Substitutions in an antibody Fv against a DUF4258 domain-containing protein

The target is a DUF4258 domain-containing protein from Micrococcales.

Target sequence: MPIEWTTSAGKHKVPREDVLYAIANATGSEELQGHPGETTTVYVGHPHGQTDRYIEVIVAVRPPATLTIFHAMPLTDLYRHLI

Starting Fv, with heavy and light chains each numbered sequentially: VH: QVQLQESGPGLVKPSETLSLTCTVSGGSISTGGYLWGWIRQPPGKGLEWIGSIYYSGFPYYNPSLKSRVTISVDTSKNQFSLKMNSMTAADTAVYYCARLQVVFGNYGGGKSSVYFSYWGQGTLVTVSS VL: QSALTQPPSVSGAPGQRVAISCTGSSANIGAGYAVHWYQQLPRTAPKLLIYGNEIRASGVPDRFSGSQSGTSASLVITGLQPEDEADYFCQSNEDDGTITVFGTGTKVTVL

Predicted structure:
Amino acid sequence: MPIEWTTSAGKHKVPREDVLYAIANATGSEELQGHPGETTTVYVGHPHGQTDRYIEVIVAVRPPATLTIFHAMPLTDLYRHLI
Amino acid sequence: QVQLQESGPGLVKPSETLSLTCTVSGGSISTGGYLWGWIRQPPGKGLEWIGSIYYSGFPYYNPSLKSRVTISVDTSKNQFSLKMNSMTAADTAVYYCARLQVVFGNYGGGKSSVYFSYWGQGTLVTVSS
Amino acid sequence: QSALTQPPSVSGAPGQRVAISCTGSSANIGAGYAVHWYQQLPRTAPKLLIYGNEIRASGVPDRFSGSQSGTSASLVITGLQPEDEADYFCQSNEDDGTITVFGTGTKVTVL
């Protein structure tokens, strides 16, 4: 499954391996409003297994198999309910 | 389709606490991804956001009102509520409840944003001595 | 609290085009927060018209359109109809989406 990374996904300098770890080990997630034809989800999780910090990652999936990561940064108050 | 209905007293005495409830039908308040909010509109004036809450109970408040506002949810009744302390004549307004949704702006530099997808019909609250 | 600035009123004859501006700041529209628009018919609740700067809500005619540039946004109504006579509010966010700010409101009058 191809993963696309936008320029905005790197804006806050979260390493890609940390982003993938947080998605795979998310403590919470929920659907957001996105572009028509896509499913957009926010994930909240740790960037790795040896920290109490959280990051937020926003991902869009466009059928049949395109996954785009366009946002990753330290957790903001808007998504703290997903811890 | 989701529908929202405000309920509560239409008259409140100065210095007393306003309590309003919003009943949600046509959908579950426990569905993730939504916030549930309160907005007011003084007669003939504009809209003022009071606060919002996730069904988990995690709230956000207008900083100018935060000291006297509490928003809560009761998922078992499919309801959320507003309490506003120390009411004055300046608080006379139509009070609306609403469902909020989160949208992210363009991929190249946008931010998370919230908008009000459904509104209740509103209830007039008059503060009178 | 900051507010988004709108003209108090605009008017047009049936069939004409009107535009409503919404001026924000670097803290809201200029920071990349989307602009949303609501129509409030007389004695009714506001109704979502446009979200995400330009996306029409379900059932909204395509004569309504929205755009955003810099720190400002615009709602355009073409082919103005008598039933478009209403108040219109823009809305955006600040502080990572945790703060909501409304515009001052614009009354549209159909002549």

All structures and effects on binding described here are inferred by computation, not observed experimentally.

1. The first variant carries heavy G32S, replacing a CDR-H1 glycine that only grazes target Glu30. Predicted affinity is essentially unchanged. The serine brushes target Ser29 and Glu30, apparently too lightly to matter, and the starting Fv remains the working design.

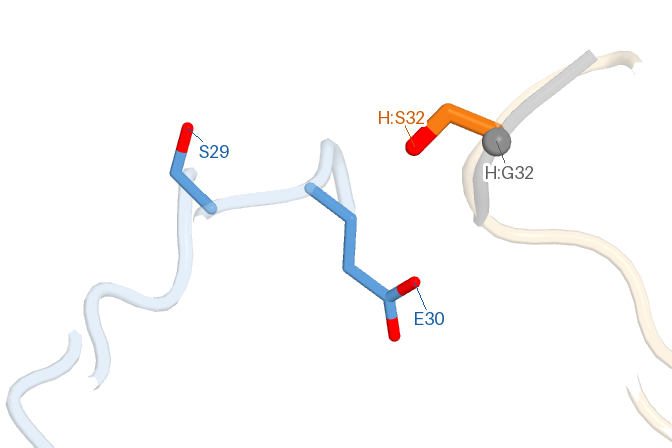
Heavy G32S beside target Ser29 and Glu30, with the old side chain gray, the new one orange and target residues blue. In every panel, a dashed line is a polar contact in that particular model; a bond that most other predictions lack is treated as absent in the text.

2. In heavy F58D/light T98H, the original CDR-H2 phenylalanine rests against target Arg80 and His81, and the CDR-L3 threonine against target Asp77 and Leu78. The variant is predicted to bind far more weakly. Heavy Asp58 forms a salt bridge with Arg80, while light His98 hydrogen-bonds to Asp77 but leaves Leu78. The polar gains may not repay the lost nonpolar packing, although neither substitution can be singled out.

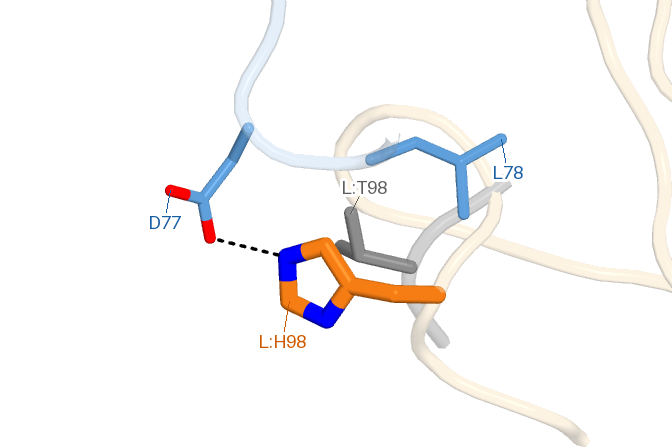
Light T98H with target Asp77 and Leu78.

3. Heavy S56A/S112G removes hydroxyls from Ser56 in CDR-H2, which skims target His81, and Ser112 in CDR-H3, which packs against and hydrogen-bonds to target Tyr79. Predicted affinity decreases sharply. The complex cannot be modelled reliably, so loss of the Tyr79 bond is only a possible cause.

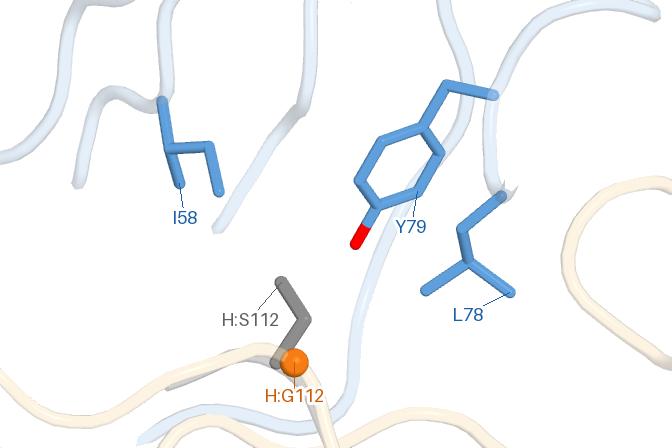
Heavy S112G with target Ile58, Leu78 and Tyr79.

4. Heavy Y107R replaces a CDR-H3 tyrosine lying against target His35. Predicted affinity increases, and this variant becomes the working design. The arginine keeps His35, adds packing with target Phe70, forms a salt bridge with target Glu38 and hydrogen-bonds through its backbone to target Ser8. A long cationic side chain plausibly suits a patch where aromatic rings adjoin a carboxylate.

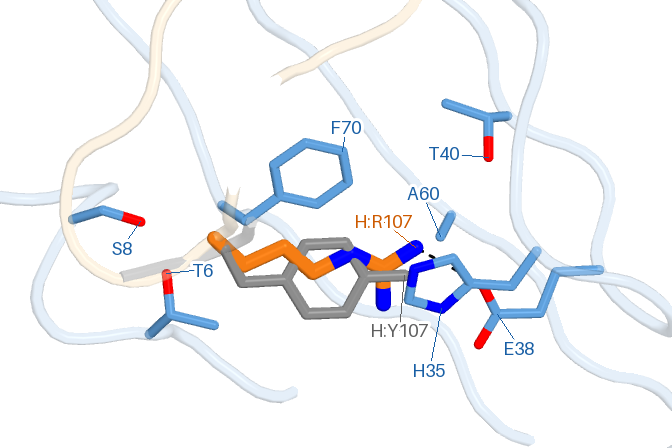
Heavy Y107R with target Ser8, His35, Glu38 and Phe70.

5. Heavy R107E reverses the charge of the residue now paired with target Glu38. Predicted affinity is lower than that of the working design. The glutamate makes no lasting contact with the target, probably because Glu38 repels it.

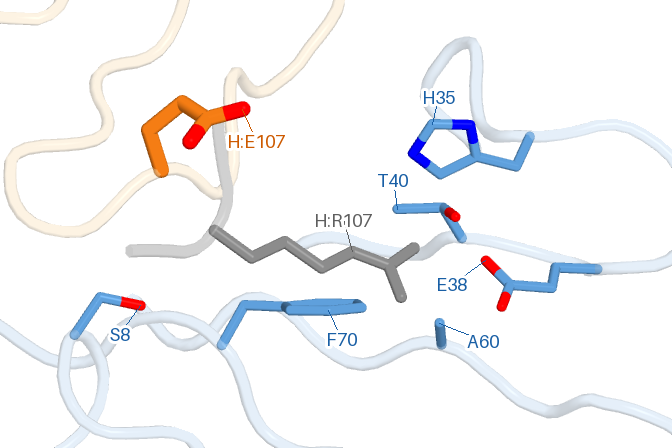
Heavy R107E near target His35, Glu38 and Phe70.

6. Heavy S56G removes a side chain that has only marginal contact with target His81. Predicted affinity is much lower. The glycine has no stable contact, heavy Tyr54 loses its hydrogen bond to the target Leu78 backbone, and heavy Phe58 leaves His81. Glycine may loosen CDR-H2 and so displace its neighbours.

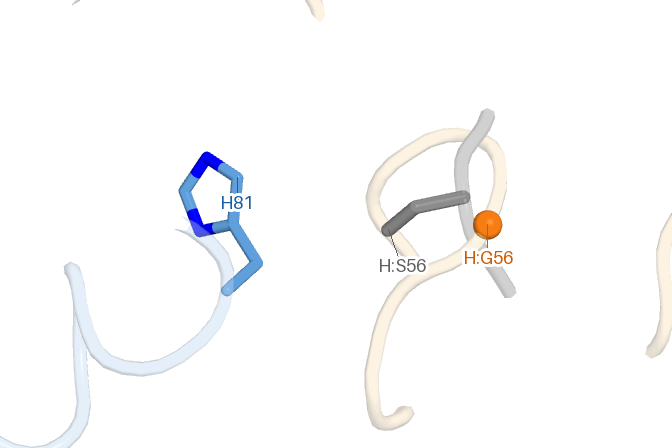
Heavy S56G with target His81.

7. Heavy Y54N/G108T alters Tyr54, which bonds to the target Leu78 backbone and lies against target His81, and Gly108 in CDR-H3, which just reaches target Ser8. This pair is predicted to bind much more weakly. No dependable structure emerges, so contacts cannot explain the loss or assign it to either position.

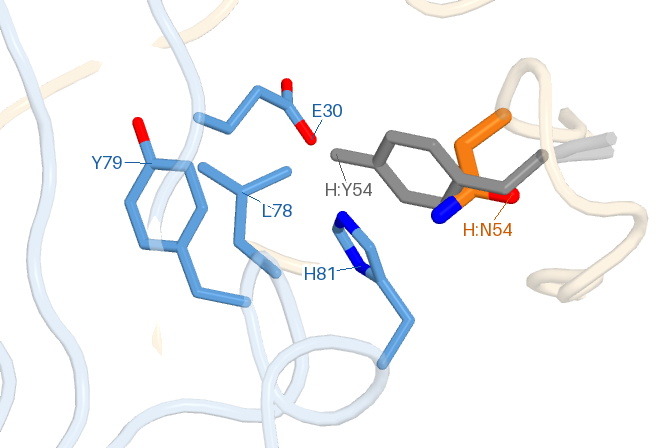
Heavy Y54N with target Glu30, Leu78, Tyr79 and His81.

8. Heavy Y60V shortens a CDR-H2 tyrosine that hydrogen-bonds to the backbone of target Asp77 and Leu78 and packs against Leu78. Predicted affinity decreases greatly. Valine makes no persistent contact, presumably because it lacks both the reach and the hydroxyl. The hydrogen bond from heavy Gln101 to target Gln33 also disappears.

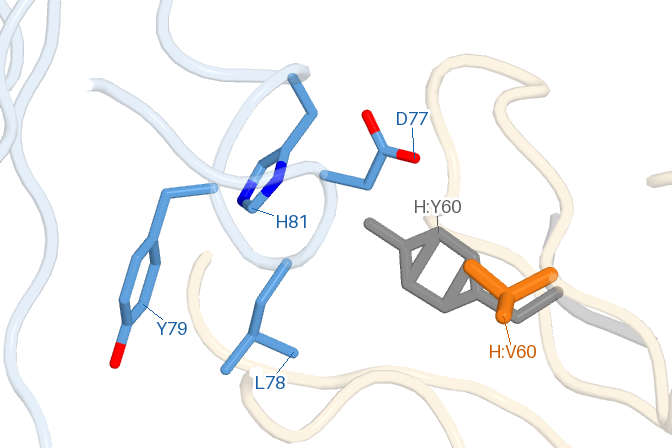
Heavy Y60V with target Asp77, Leu78, Tyr79 and His81.

9. Heavy F58Y/S112G adds a hydroxyl to the ring that meets target Arg80 and His81, and removes the serine bonded to target Tyr79. Predicted affinity is far lower, and the bound arrangement is uncertain. Sharing S112G with variant 3 suggests that the serine matters, but neither variant isolates it.

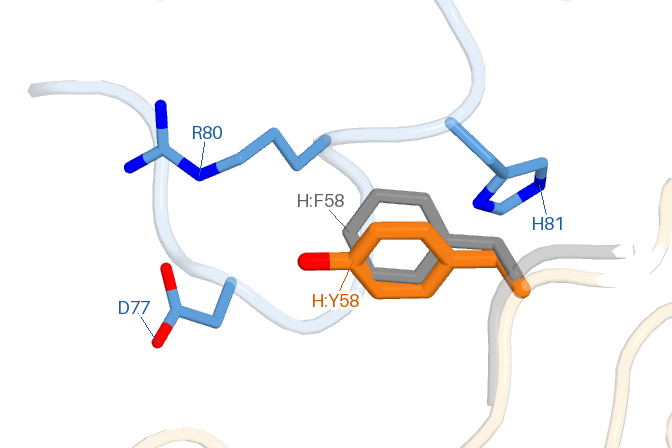
Heavy F58Y with target Asp77, Arg80 and His81.

10. Heavy V103T/R107H changes a CDR-H3 valine packed against target Gln33 and the arginine paired with target Glu38. The variant is predicted to bind more weakly. Heavy Thr103 bonds to the Gln33 backbone, while light Tyr51 loses its hydrogen bond to that residue. Heavy His107 still meets target His35 and Phe70 but offers Glu38 a hydrogen bond in place of the salt bridge, which may contribute to the loss.

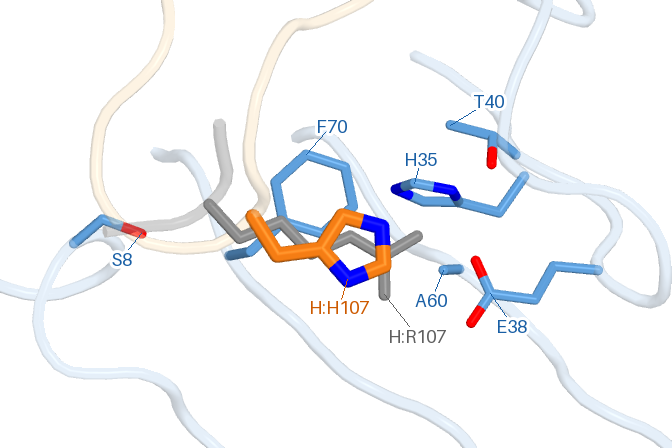
Heavy R107H near target His35, Glu38 and Phe70.

11. Heavy R107Y/light Y51V restores tyrosine in place of the arginine bridging to target Glu38, and replaces a framework tyrosine that packs against and bonds to target Gln33. Predicted affinity decreases. Heavy Tyr107 retains target Ser8, His35 and Phe70 and hydrogen-bonds to Glu38. Light Val51 scarcely reaches Gln33, which gains a bond from heavy Tyr115. The missing charge pair is again a plausible cause, though the light substitution may contribute.

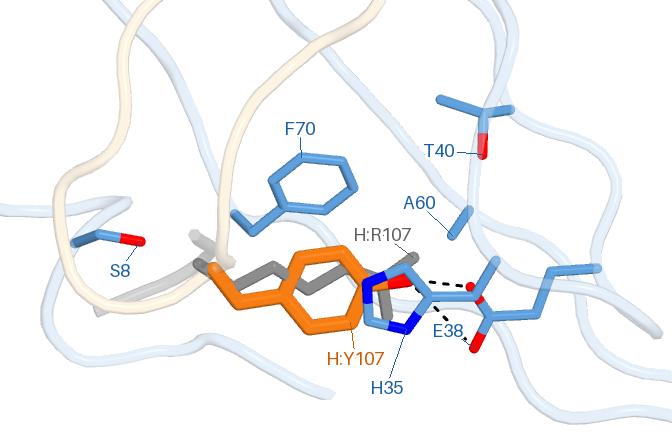
Heavy R107Y with target Ser8, His35, Glu38 and Phe70.

12. Heavy V103F enlarges the valine that sits against target Gln33. The variant is predicted to bind more tightly and becomes the working design. The ring spans target Gln33 and Gly34, and heavy Phe104 gains a backbone-to-backbone hydrogen bond with Gln33. Broader packing and backbone pairing seem to outweigh the bonds to Gln33 lost by heavy Gln101 and light Tyr51.

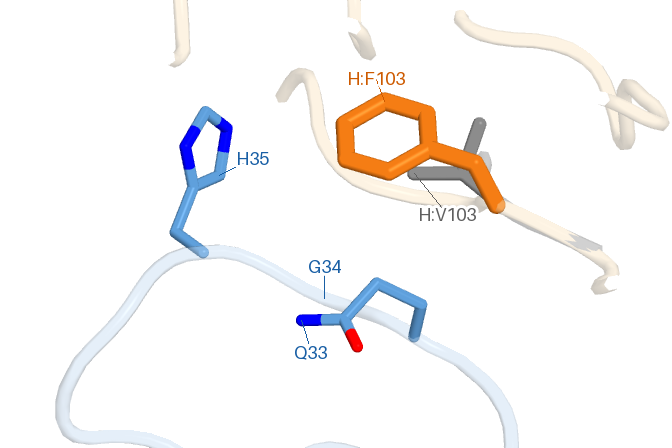
Heavy V103F with target Gln33, Gly34 and His35.

13. Heavy S56L puts a bulkier, nonpolar residue in place of the serine at the edge of target His81. Predicted affinity stays about level, and the serine is kept. Leucine finds no steady partner, which suggests that the glycine penalty in variant 6 reflects backbone flexibility more than a missing hydroxyl.

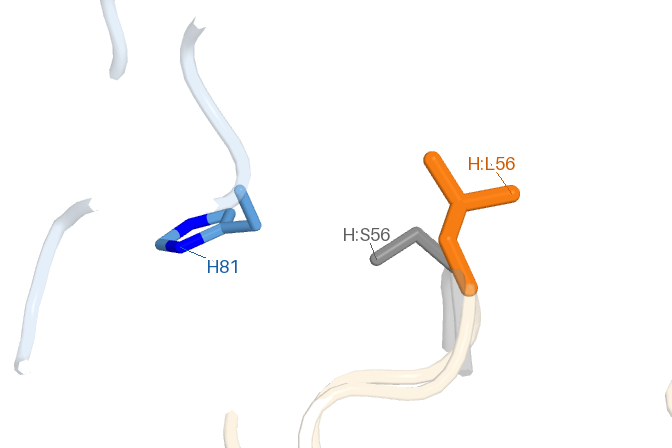
Heavy S56L with target His81.

14. Heavy Y54R/light I55L replaces the tyrosine contacting target Leu78 and His81, together with a CDR-L2 isoleucine resting on target His35 and Pro36. Predicted affinity is higher, and both substitutions enter the working design. Heavy Arg54 preserves the tyrosine's contacts, adding a salt bridge to target Glu30 and a hydrogen bond to His81, while light Leu55 keeps the isoleucine's partners. Heavy Phe58 trades His81 for target Asp77, and heavy Lys111 approaches the like-charged target Lys11. The salt bridge is an attractive explanation, but the substitutions are not tested separately.

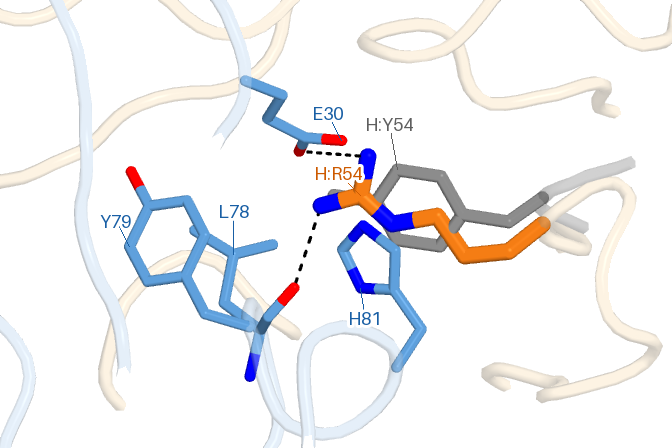
Heavy Y54R with target Glu30, Leu78, Tyr79 and His81.

15. Heavy F103R exchanges the ring covering target Gln33 and Gly34 for a charged side chain. Predicted affinity decreases. Arginine hydrogen-bonds to Gln33 and the Gly34 backbone but packs only against Gln33. These bonds probably fail to offset the lost packing and the cost of desolvating a charge.

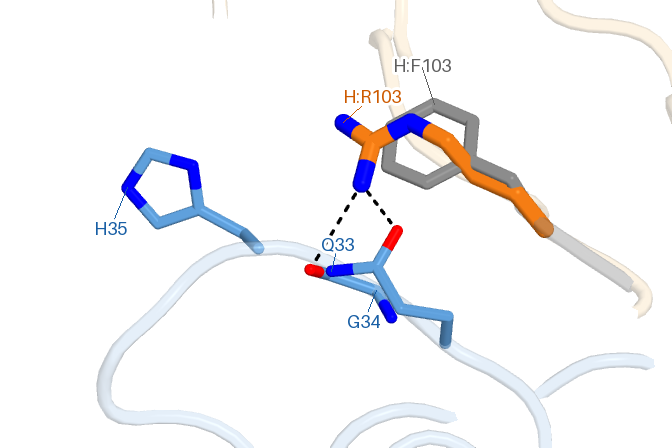
Heavy F103R with target Gln33, Gly34 and His35.

16. Heavy F104G/light Y51S removes the phenylalanine ring lying against target Ile58, Phe70 and His71, and the tyrosine ring against target Gln33. Predicted affinity is about the same, so the working design stands. Heavy Gly104 keeps only the backbone bond to Gln33, light Ser51 has no stable contact, and heavy Asn106 leaves Phe70. Heavy Gln101 gains packing with Gln33, as does heavy Arg107 with target Thr68, but the contacts do not readily explain this tolerance.

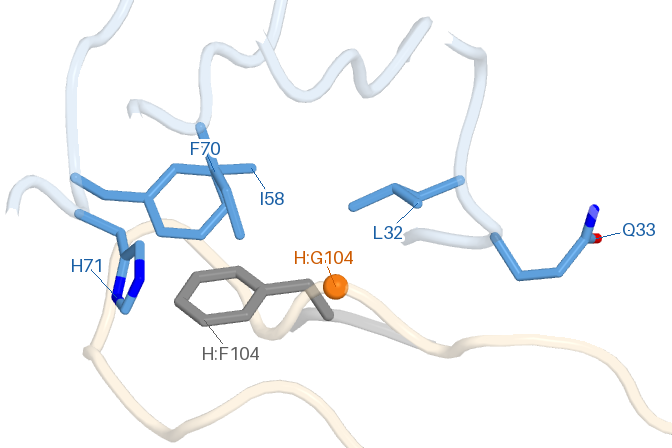
Heavy F104G with target Gln33, Ile58, Phe70 and His71.

17. Heavy V102Y enlarges a CDR-H3 valine that nestles against target Leu32 and Tyr79 and pairs its backbone with that of target Gln33. The variant is predicted to bind far more weakly. Tyrosine also reaches target Leu78, but the Fv shifts and the backbone pairing is lost. Despite some new packing elsewhere, heavy Gly33 loses its bond to target Glu30, and heavy Phe58 leaves target Asp77 and Arg80. The site is probably too small for the ring.

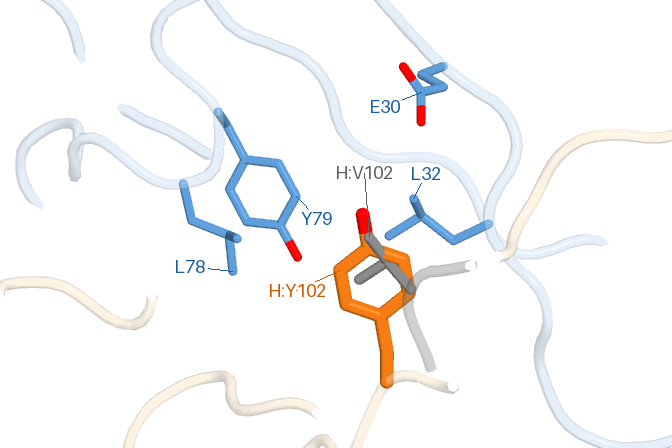
Heavy V102Y with target Glu30, Leu32, Leu78 and Tyr79.

The best design overall is variant 14, which combines heavy Y54R/V103F/Y107R with light I55L and has much higher predicted affinity than the starting Fv.

Final sequence: VH: QVQLQESGPGLVKPSETLSLTCTVSGGSISTGGYLWGWIRQPPGKGLEWIGSIRYSGFPYYNPSLKSRVTISVDTSKNQFSLKMNSMTAADTAVYYCARLQVFFGNRGGGKSSVYFSYWGQGTLVTVSS VL: QSALTQPPSVSGAPGQRVAISCTGSSANIGAGYAVHWYQQLPRTAPKLLIYGNELRASGVPDRFSGSQSGTSASLVITGLQPEDEADYFCQSNEDDGTITVFGTGTKVTVL

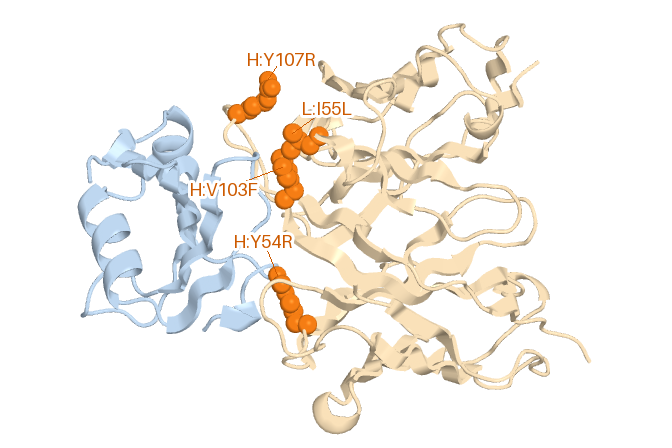
The final complex, with the target pale blue, the binder pale orange and side chains that differ from the start as orange spheres.

The predictions favor an interface carried by CDR-H3 along target Leu32 to Gly34 and by CDR-H2 along target Asp77 to His81. On the heavy chain, they favor a compact valine at 102, an aromatic ring at 103 and a tyrosine at 60 that reaches the target backbone. Arginine is preferred at heavy 107, near target Glu38, although its salt bridge is not among the final model's contacts. Paired substitutions give more tentative support to heavy Arg54 near target Glu30, and to retaining heavy Phe58 and Ser112, whereas the rings of heavy Phe104 and light Tyr51 appear dispensable when removed together. The heavy-chain choices predicted to weaken binding include glycine at 56, valine at 60, a bulky ring at 102, arginine at 103 and a negative charge at 107.